Interviewer: What surface does the binder cover?

Designer: A stretch of strands and loops, plus the neighbouring helices, on a winged helix-turn-helix domain-containing protein from Acetobacteraceae. The binder is a nanobody. All structures and binding outcomes here are computed predictions, not measurements.

Interviewer: The target sequence is: MPRLTFGQIQLDSETQILSTPRGSVRLAKNDFLVMQAIMRRNGRLASVSEIAEEVWQYPRNEPEFSSVAVRRSIKKLRGFMELTVGSQCAIRCERDCGYYLVDERREMTAVENVA

The starting nanobody is: QVQLQESGGGLVQPGGSLRLSCAASGFTFSSYLMYWVRQAPEKGLEWVSTIFYSGDSTYYKDSVKGRFTVSRDNAKNTLYLQMNSLKPEDAAQYYCAKGKIVDALGGFSPSNFDYRGQGTQVTVSS

Predicted starting complex, target first:
Amino acid sequence: MPRLTFGQIQLDSETQILSTPRGSVRLAKNDFLVMQAIMRRNGRLASVSEIAEEVWQYPRNEPEFSSVAVRRSIKKLRGFMELTVGSQCAIRCERDCGYYLVDERREMTAVENVA
Amino acid sequence: QVQLQESGGGLVQPGGSLRLSCAASGFTFSSYLMYWVRQAPEKGLEWVSTIFYSGDSTYYKDSVKGRFTVSRDNAKNTLYLQMNSLKPEDAAQYYCAKGKIVDALGGFSPSNFDYRGQGTQVTVSS
Repeated sequence: MPRLTFGQIQLDSETQILSTPRGSVRLAKNDFLVMQAIMRRNGRLASVSEIAEEVWQYPRNEPEFSSVAVRRSIKKLRGFMELTVGSQCAIRCERDCGYYLVDERREMTAVENVA
Repeated sequence: QVQLQESGGGLVQPGGSLRLSCAASGFTFSSYLMYWVRQAPEKGLEWVSTIFYSGDSTYYKDSVKGRFTVSRDNAKNTLYLQMNSLKPEDAAQYYCAKGKIVDALGGFSPSNFDYRGQGTQVTVSS
């Protein structure tokens, strides 16, 4: 299926659009592939090396570069999710291991001014 | 180009019901998430409800869950909000909004609702 769903978020592989109840963004290719790698695990941990391998098709010779690139994408994705889903769905970091999605099953409590 | 026209507001007693409509034109309606937002005097714009493309997923502000139902008719380019058990705190100008798809994560803003209509007033008084 071209769409992945986790909690209240949906990622469309044909359009690269990440959709949430409070907003949508068309992801650049690498950010899309990072998010796809994480969502495919459906809440299980995605190691940095696994993410890097899926984004670039094979590991780079410099693991620190791959880690920096993955972290940069995660930072942008977290920023979007904090504004659109709040605490309901988040990307968590397991130190020195990788990233995973959590679905808190909590009510959406943020009321945002759009003006 | 994008046009959104809200209707169906009015004066109702607490506990009453209203059904809002939003006629949309100037874009491919079925390709966008649609939203209801509202604004009371001296308050900012408040998100009320979201409905996904086909109407298969709906989301609500907690204070309206169980009382409000959002729906869409993609063949008629129309968005609806059925409001039951209305309370004084629901009184506001109601707007429908087209979802805006931001093309870059770094450019996203919380004011990402694309509303264009004059809205429709809901007044709840005893």

Numbering runs sequentially along each chain, not by an antibody scheme. What does Tyr59Trp do in the binder's CDR2 loop?

Designer: It is predicted to weaken binding. Tyr59 rests against the target's Gln8 and Pro21, and with tryptophan the binder has no reliable placement. The larger ring may not fit there.

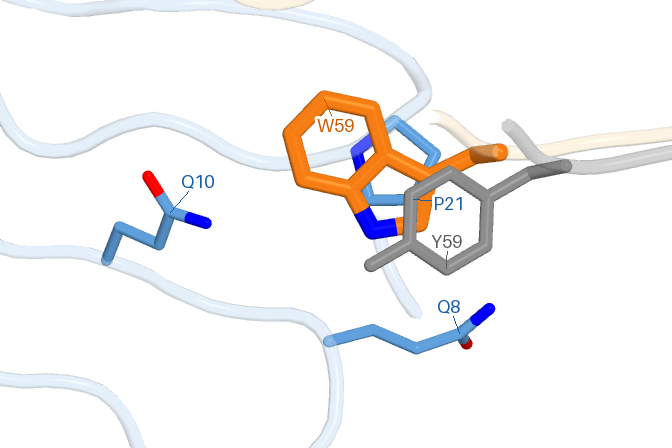
Tyr59Trp, with the old side chain gray, the new one orange, and target residues Gln8, Gln10 and Pro21 blue. Throughout, dashed lines are the polar contacts of just the one model drawn; the text counts only contacts that most of the models share.

Interviewer: And Tyr35Asp, in CDR1?

Designer: That design is a far poorer predicted binder than the start. Tyr35 lies against the target's Arg22. Aspartate might seem a natural partner for arginine, but no convincing complex emerges, which suggests that charge cannot replace the ring.

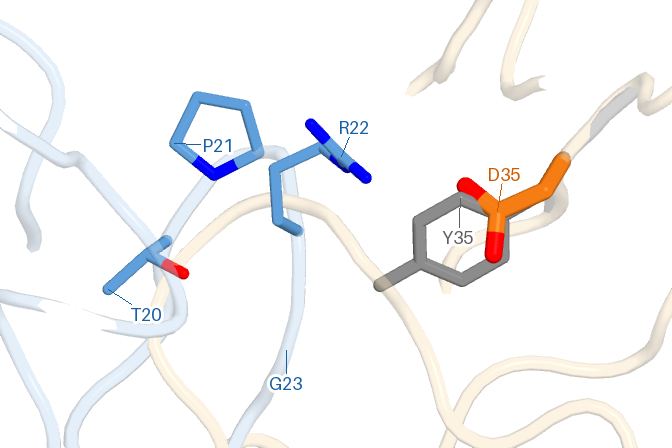
Tyr35Asp laid onto the earlier design's pose, beside target Thr20, Pro21, Arg22 and Gly23.

Interviewer: What about Lys100Gln, in CDR3?

Designer: It is predicted to be harmless, but brings no gain and is not kept. Either side chain only grazes the target's Ser24, so the charge probably matters little.

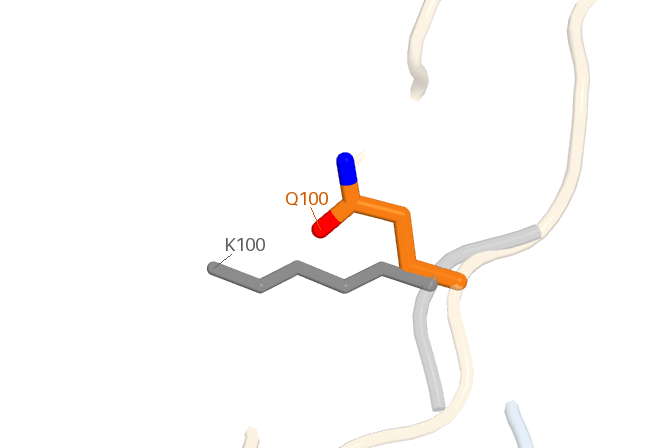
Lys100Gln, with no target residue close enough to be drawn.

Interviewer: How do Ser111Leu and Tyr115Leu fare together in CDR3?

Designer: The pair outperforms the start in silico, giving the best design so far. Ser111 brushes the target's Ala115, while Tyr115 and both new leucines make no lasting contact. The contacts don't explain the gain, and neither swap can be credited alone.

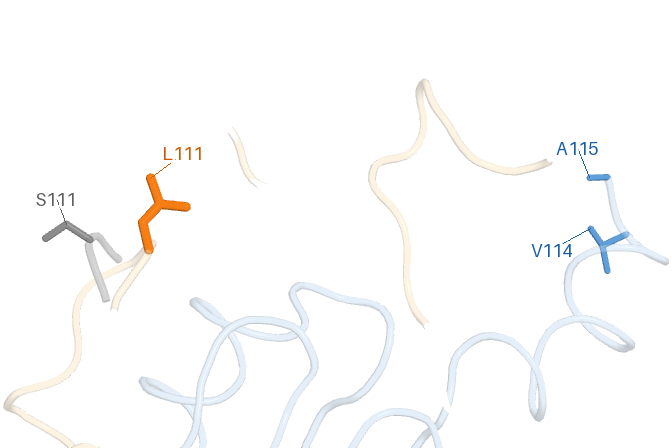
Ser111Leu beside target Val114 and Ala115.

Interviewer: With those carried forward, what does Tyr53Phe do in CDR2?

Designer: Predicted binding is about the same, so tyrosine stays. Phenylalanine gives up a hydrogen bond to the target's Ser19 but still leans on that residue, so the hydroxyl seems dispensable.

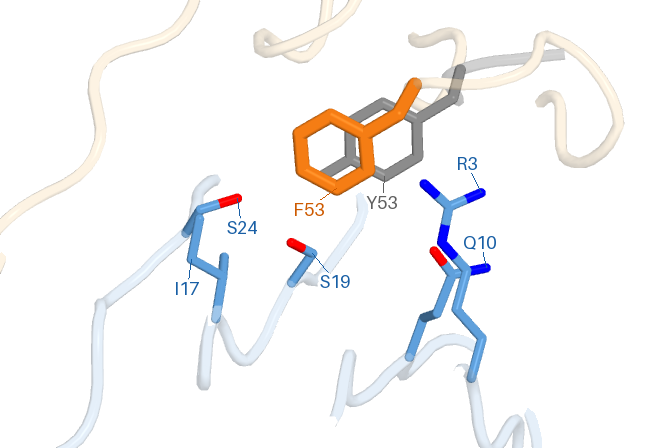
Tyr53Phe with target residues including Ile17, Ser19 and Ser24.

Interviewer: And Tyr53Arg with Tyr59Phe?

Designer: Together they are predicted to be harmless, and neither is kept. Arg53 trades the target's Ser19 for a salt bridge to its Asp12, and binder Asp56 gains one to target Arg3. Phe59 still covers the target's Gln8 and Pro21. The new charge pairs may simply offset what is lost.

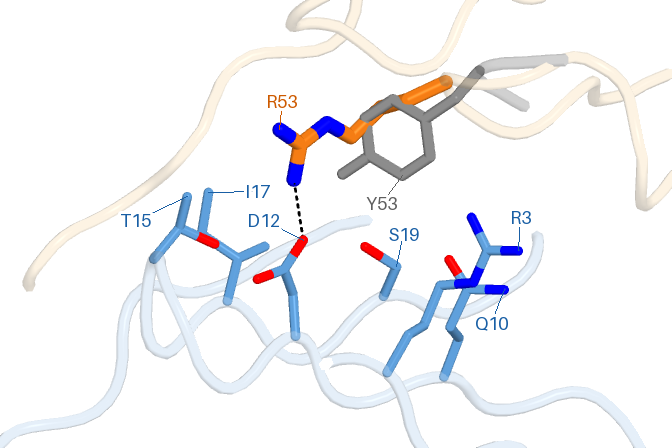
Tyr53Arg with target residues including Arg3, Asp12 and Ser19.

Interviewer: What happens with Leu33Tyr, in CDR1?

Designer: It is expected to be a much weaker binder than the best design so far. Leu33 only skims the target's Thr20 and Ser24, yet with tyrosine the complex becomes uncertain. Light contact may not mean there is room for a ring.

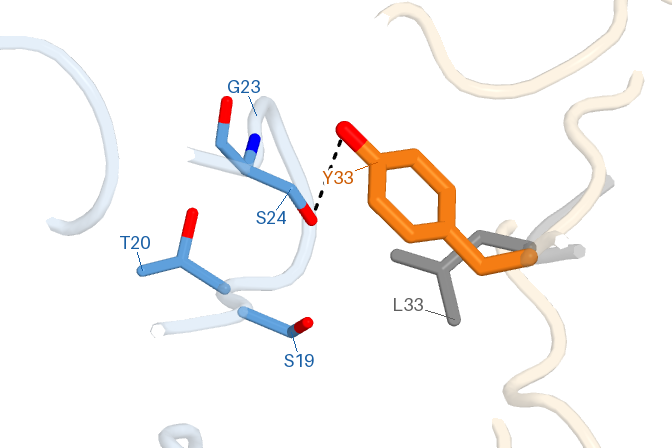
Leu33Tyr beside target Ser19, Thr20, Gly23 and Ser24.

Interviewer: How about Phe52Trp and Tyr53Asp, in CDR2?

Designer: They are predicted to be very harmful. Phe52 spreads over the target's Gln10, Ser19, Thr20 and Pro21, and Tyr53 hydrogen-bonds to Ser19. The variant has no dependable pose. Extra bulk at 52, a charge at 53, or both could be responsible.

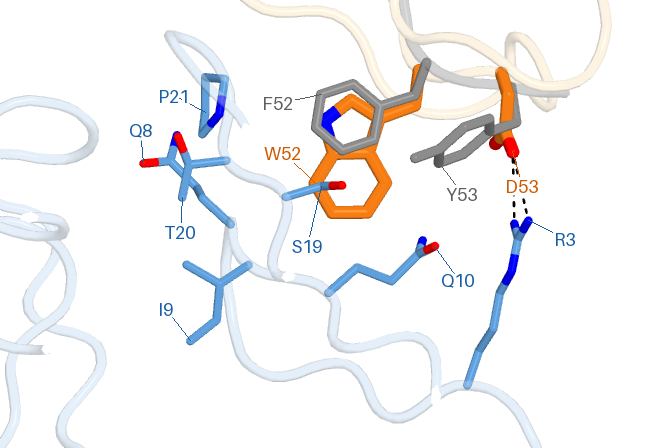
Phe52Trp and Tyr53Asp with target residues including Gln10, Ser19, Thr20 and Pro21.

Interviewer: And Ile101Asp, in CDR3?

Designer: It underperforms badly in silico. Ile101 nestles against the target's Ile17, Val25 and Arg26, and with aspartate the binder cannot be placed with confidence. Burying a charge on that largely greasy patch is probably costly, even beside an arginine.

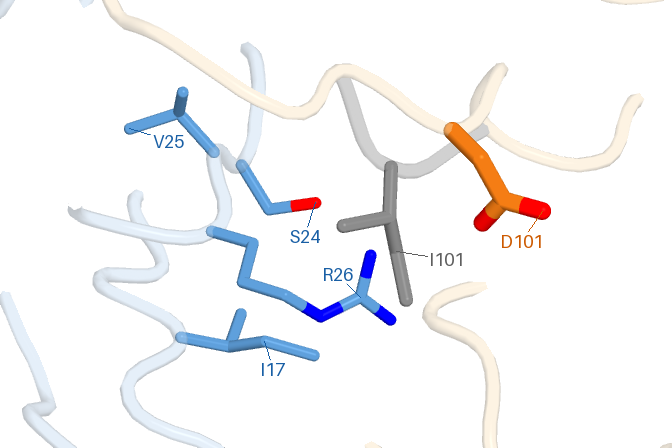
Ile101Asp beside target Ile17, Ser24, Val25 and Arg26.

Interviewer: What of Tyr53Leu combined with Leu105Arg, in CDR3?

Designer: That makes a poorer predicted binder. Leu105 sits among the target's Val25, Leu27, Asp31, Lys76, Leu77 and Phe80, a mostly hydrophobic pocket that seems ill suited to arginine. Neither new residue holds a steady contact, and binder Asp103 loses its salt bridge to target Arg26. Either swap could contribute.

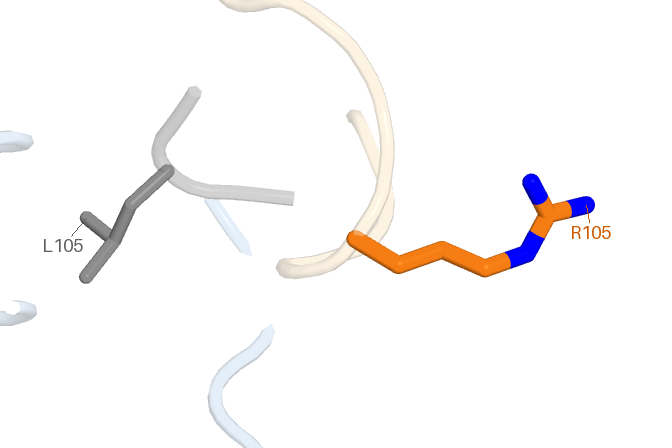
Leu105Arg, with the old binder laid onto the new pose and no target residue near enough to draw.

Interviewer: And Leu105Arg paired with Ile101Val?

Designer: This pair is predicted to weaken binding. Val101 keeps the isoleucine's partners and adds target Ser24, whereas Arg105 leaves the pocket and the Asp103 salt bridge disappears again. That points toward the arginine, though no design tests it alone.

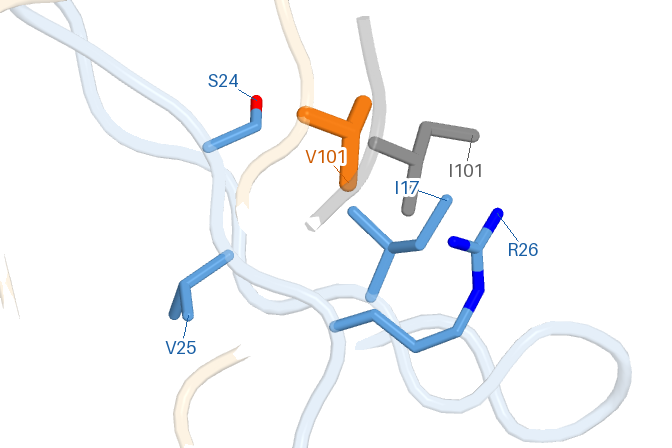
Ile101Val beside target Ile17, Ser24, Val25 and Arg26.

Interviewer: What does Ala104Gly do in the same loop?

Designer: It is predicted to strengthen binding, and joins the best design so far. Alanine hardly reaches the target's Val25 and Arg26, while glycine forms a backbone-to-backbone hydrogen bond with Arg26. Its flexibility probably lets the loop settle against the strand, although binder Ile101 loses touch with Val25.

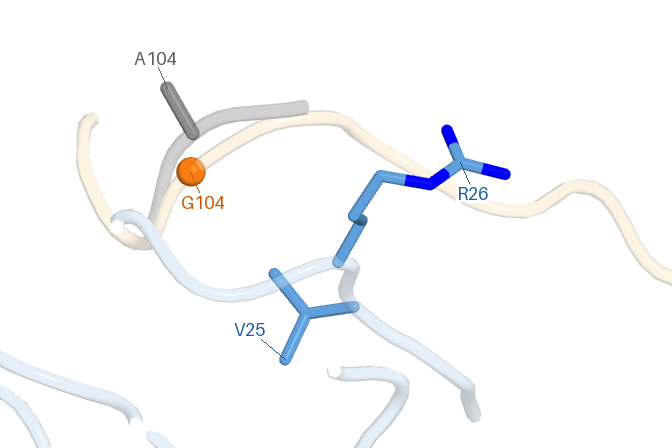
Ala104Gly beside target Val25 and Arg26.

Interviewer: And Phe108Gly, further along CDR3?

Designer: The result is expected to be a weaker binder. Phe108 bridges the target's Gly23 and its helical Phe80 and Thr84, and glycine has no side chain to do so. The Asp103 salt bridge also goes, as does a backbone hydrogen bond that binder Leu111 by now makes to target Arg22. The ring may therefore steady the whole loop.

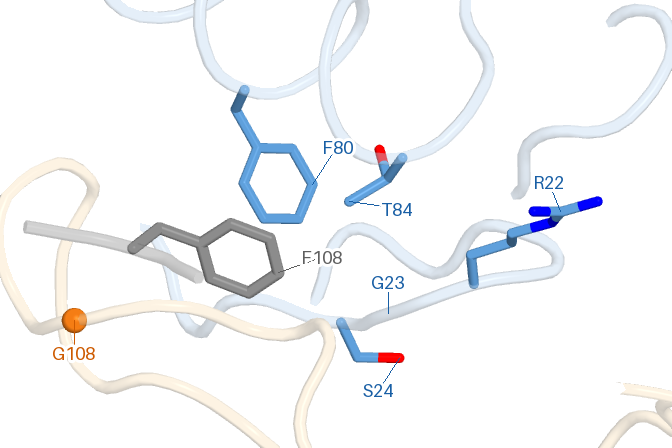
Phe108Gly with target residues including Gly23, Phe80 and Thr84.

Interviewer: How do Leu33Ser in CDR1 and Asp103Tyr in CDR3 fare?

Designer: They are predicted to weaken binding greatly. One shrinks a leucine lightly touching the target's Thr20, Gly23 and Ser24, and the other removes the charge that pairs with its Arg26. No trustworthy pose remains, and their effects cannot be separated.

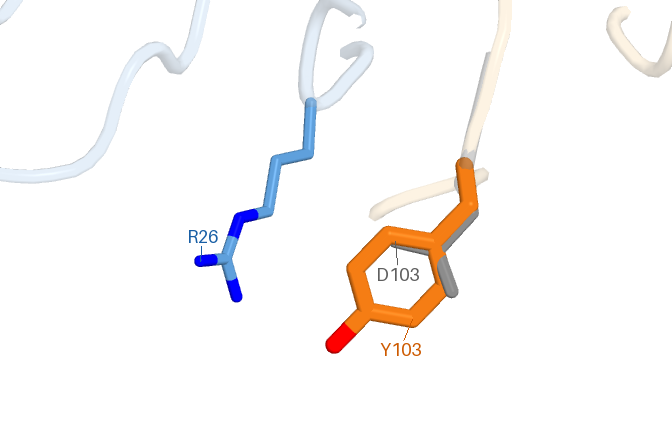
Asp103Tyr beside target Arg26.

Interviewer: What about Leu111Phe, in CDR3?

Designer: It gives a better predicted binder, now the best design so far. Phe111 keeps both the backbone hydrogen bond and the packing with target Arg22, but not the contact with Val114. Binder Phe108 gains the target's Ser24 and Leu83, while binder Val102 loses its bond to Ser24 and Pro110 its contact with Leu83. The benefit may come from reseating the loop.

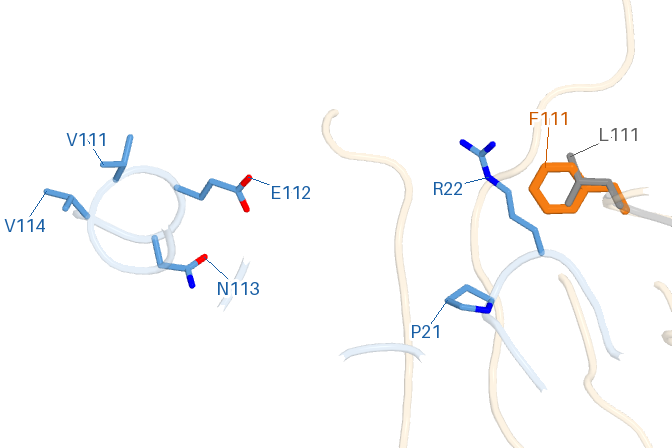
Leu111Phe with target residues including Pro21, Arg22 and Val114.

Interviewer: And Gly107Phe, in that loop too?

Designer: It underperforms in silico. Neither residue engages the target consistently, so the contacts offer no explanation. The loop may need glycine's freedom to turn here.

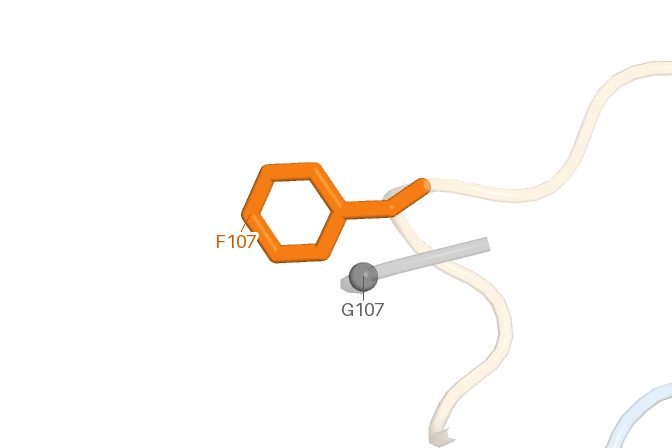
Gly107Phe, with no target residue close enough to be drawn.

Interviewer: What does Leu33Tyr do on this background?

Designer: It is predicted to be very harmful. Leu33 now rests on the target's Gly23. Tyrosine instead hydrogen-bonds to target Ser19, while the binder's Tyr53 loses its packing there, Phe52 loses Pro21 and Phe108 loses Ser24. The new bond seems to come at the price of displacing its neighbours.

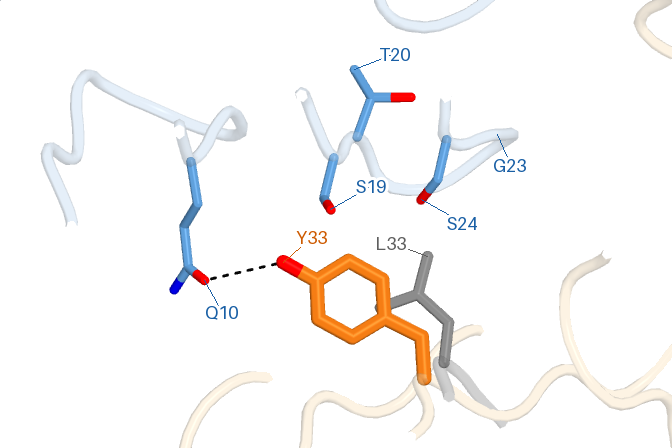
Leu33Tyr with target residues including Ser19, Gly23 and Ser24.

Interviewer: Which design ranks highest overall?

Designer: The one that differs from the start by Ala104Gly, Ser111Phe and Tyr115Leu. It is a far better predicted binder than the start, with a confidently modelled interface. Its sequence is: QVQLQESGGGLVQPGGSLRLSCAASGFTFSSYLMYWVRQAPEKGLEWVSTIFYSGDSTYYKDSVKGRFTVSRDNAKNTLYLQMNSLKPEDAAQYYCAKGKIVDGLGGFSPFNFDLRGQGTQVTVSS

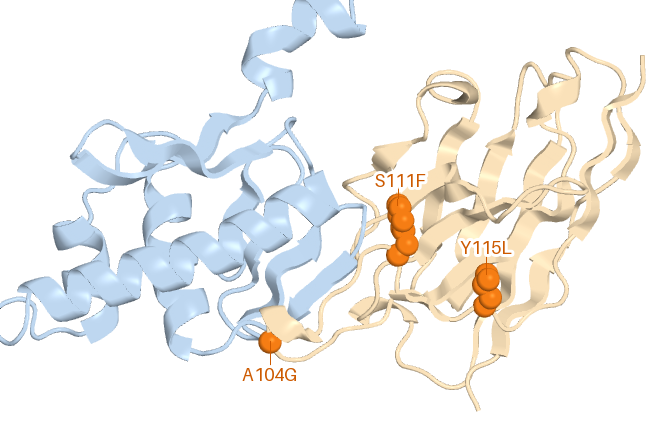
The final complex, with the target pale blue, the binder pale orange and the side chains that differ from the start as orange spheres.

Interviewer: So what does this target want from a binder?

Designer: The predictions favor a CDR3 that pairs its backbone with the target and anchors itself with hydrophobic side chains. Binder Val102 and Gly104 hydrogen-bond to the backbone of target Arg26, while Asp103 meets its charge. An aliphatic residue at 101 covers target Ile17, Leu105 fills the pocket between strand and helices, Phe108 lies against the helix bearing Phe80, and Phe111 rests on target Arg22.

Around the target's Ser19 to Gly23, they favor the binder's Leu33 and aromatic rings at 35, 52 and 59. Position 53 is more forgiving, accepting phenylalanine, or arginine when paired with Phe59.

They disfavor aspartate at 35 or 101, tyrosine at 33, tryptophan at 59, phenylalanine at 107, loss of the ring at 108 and, probably, arginine at 105. On this surface, a snug fit and a loop free to settle appear to matter more than added charges or side-chain hydrogen bonds.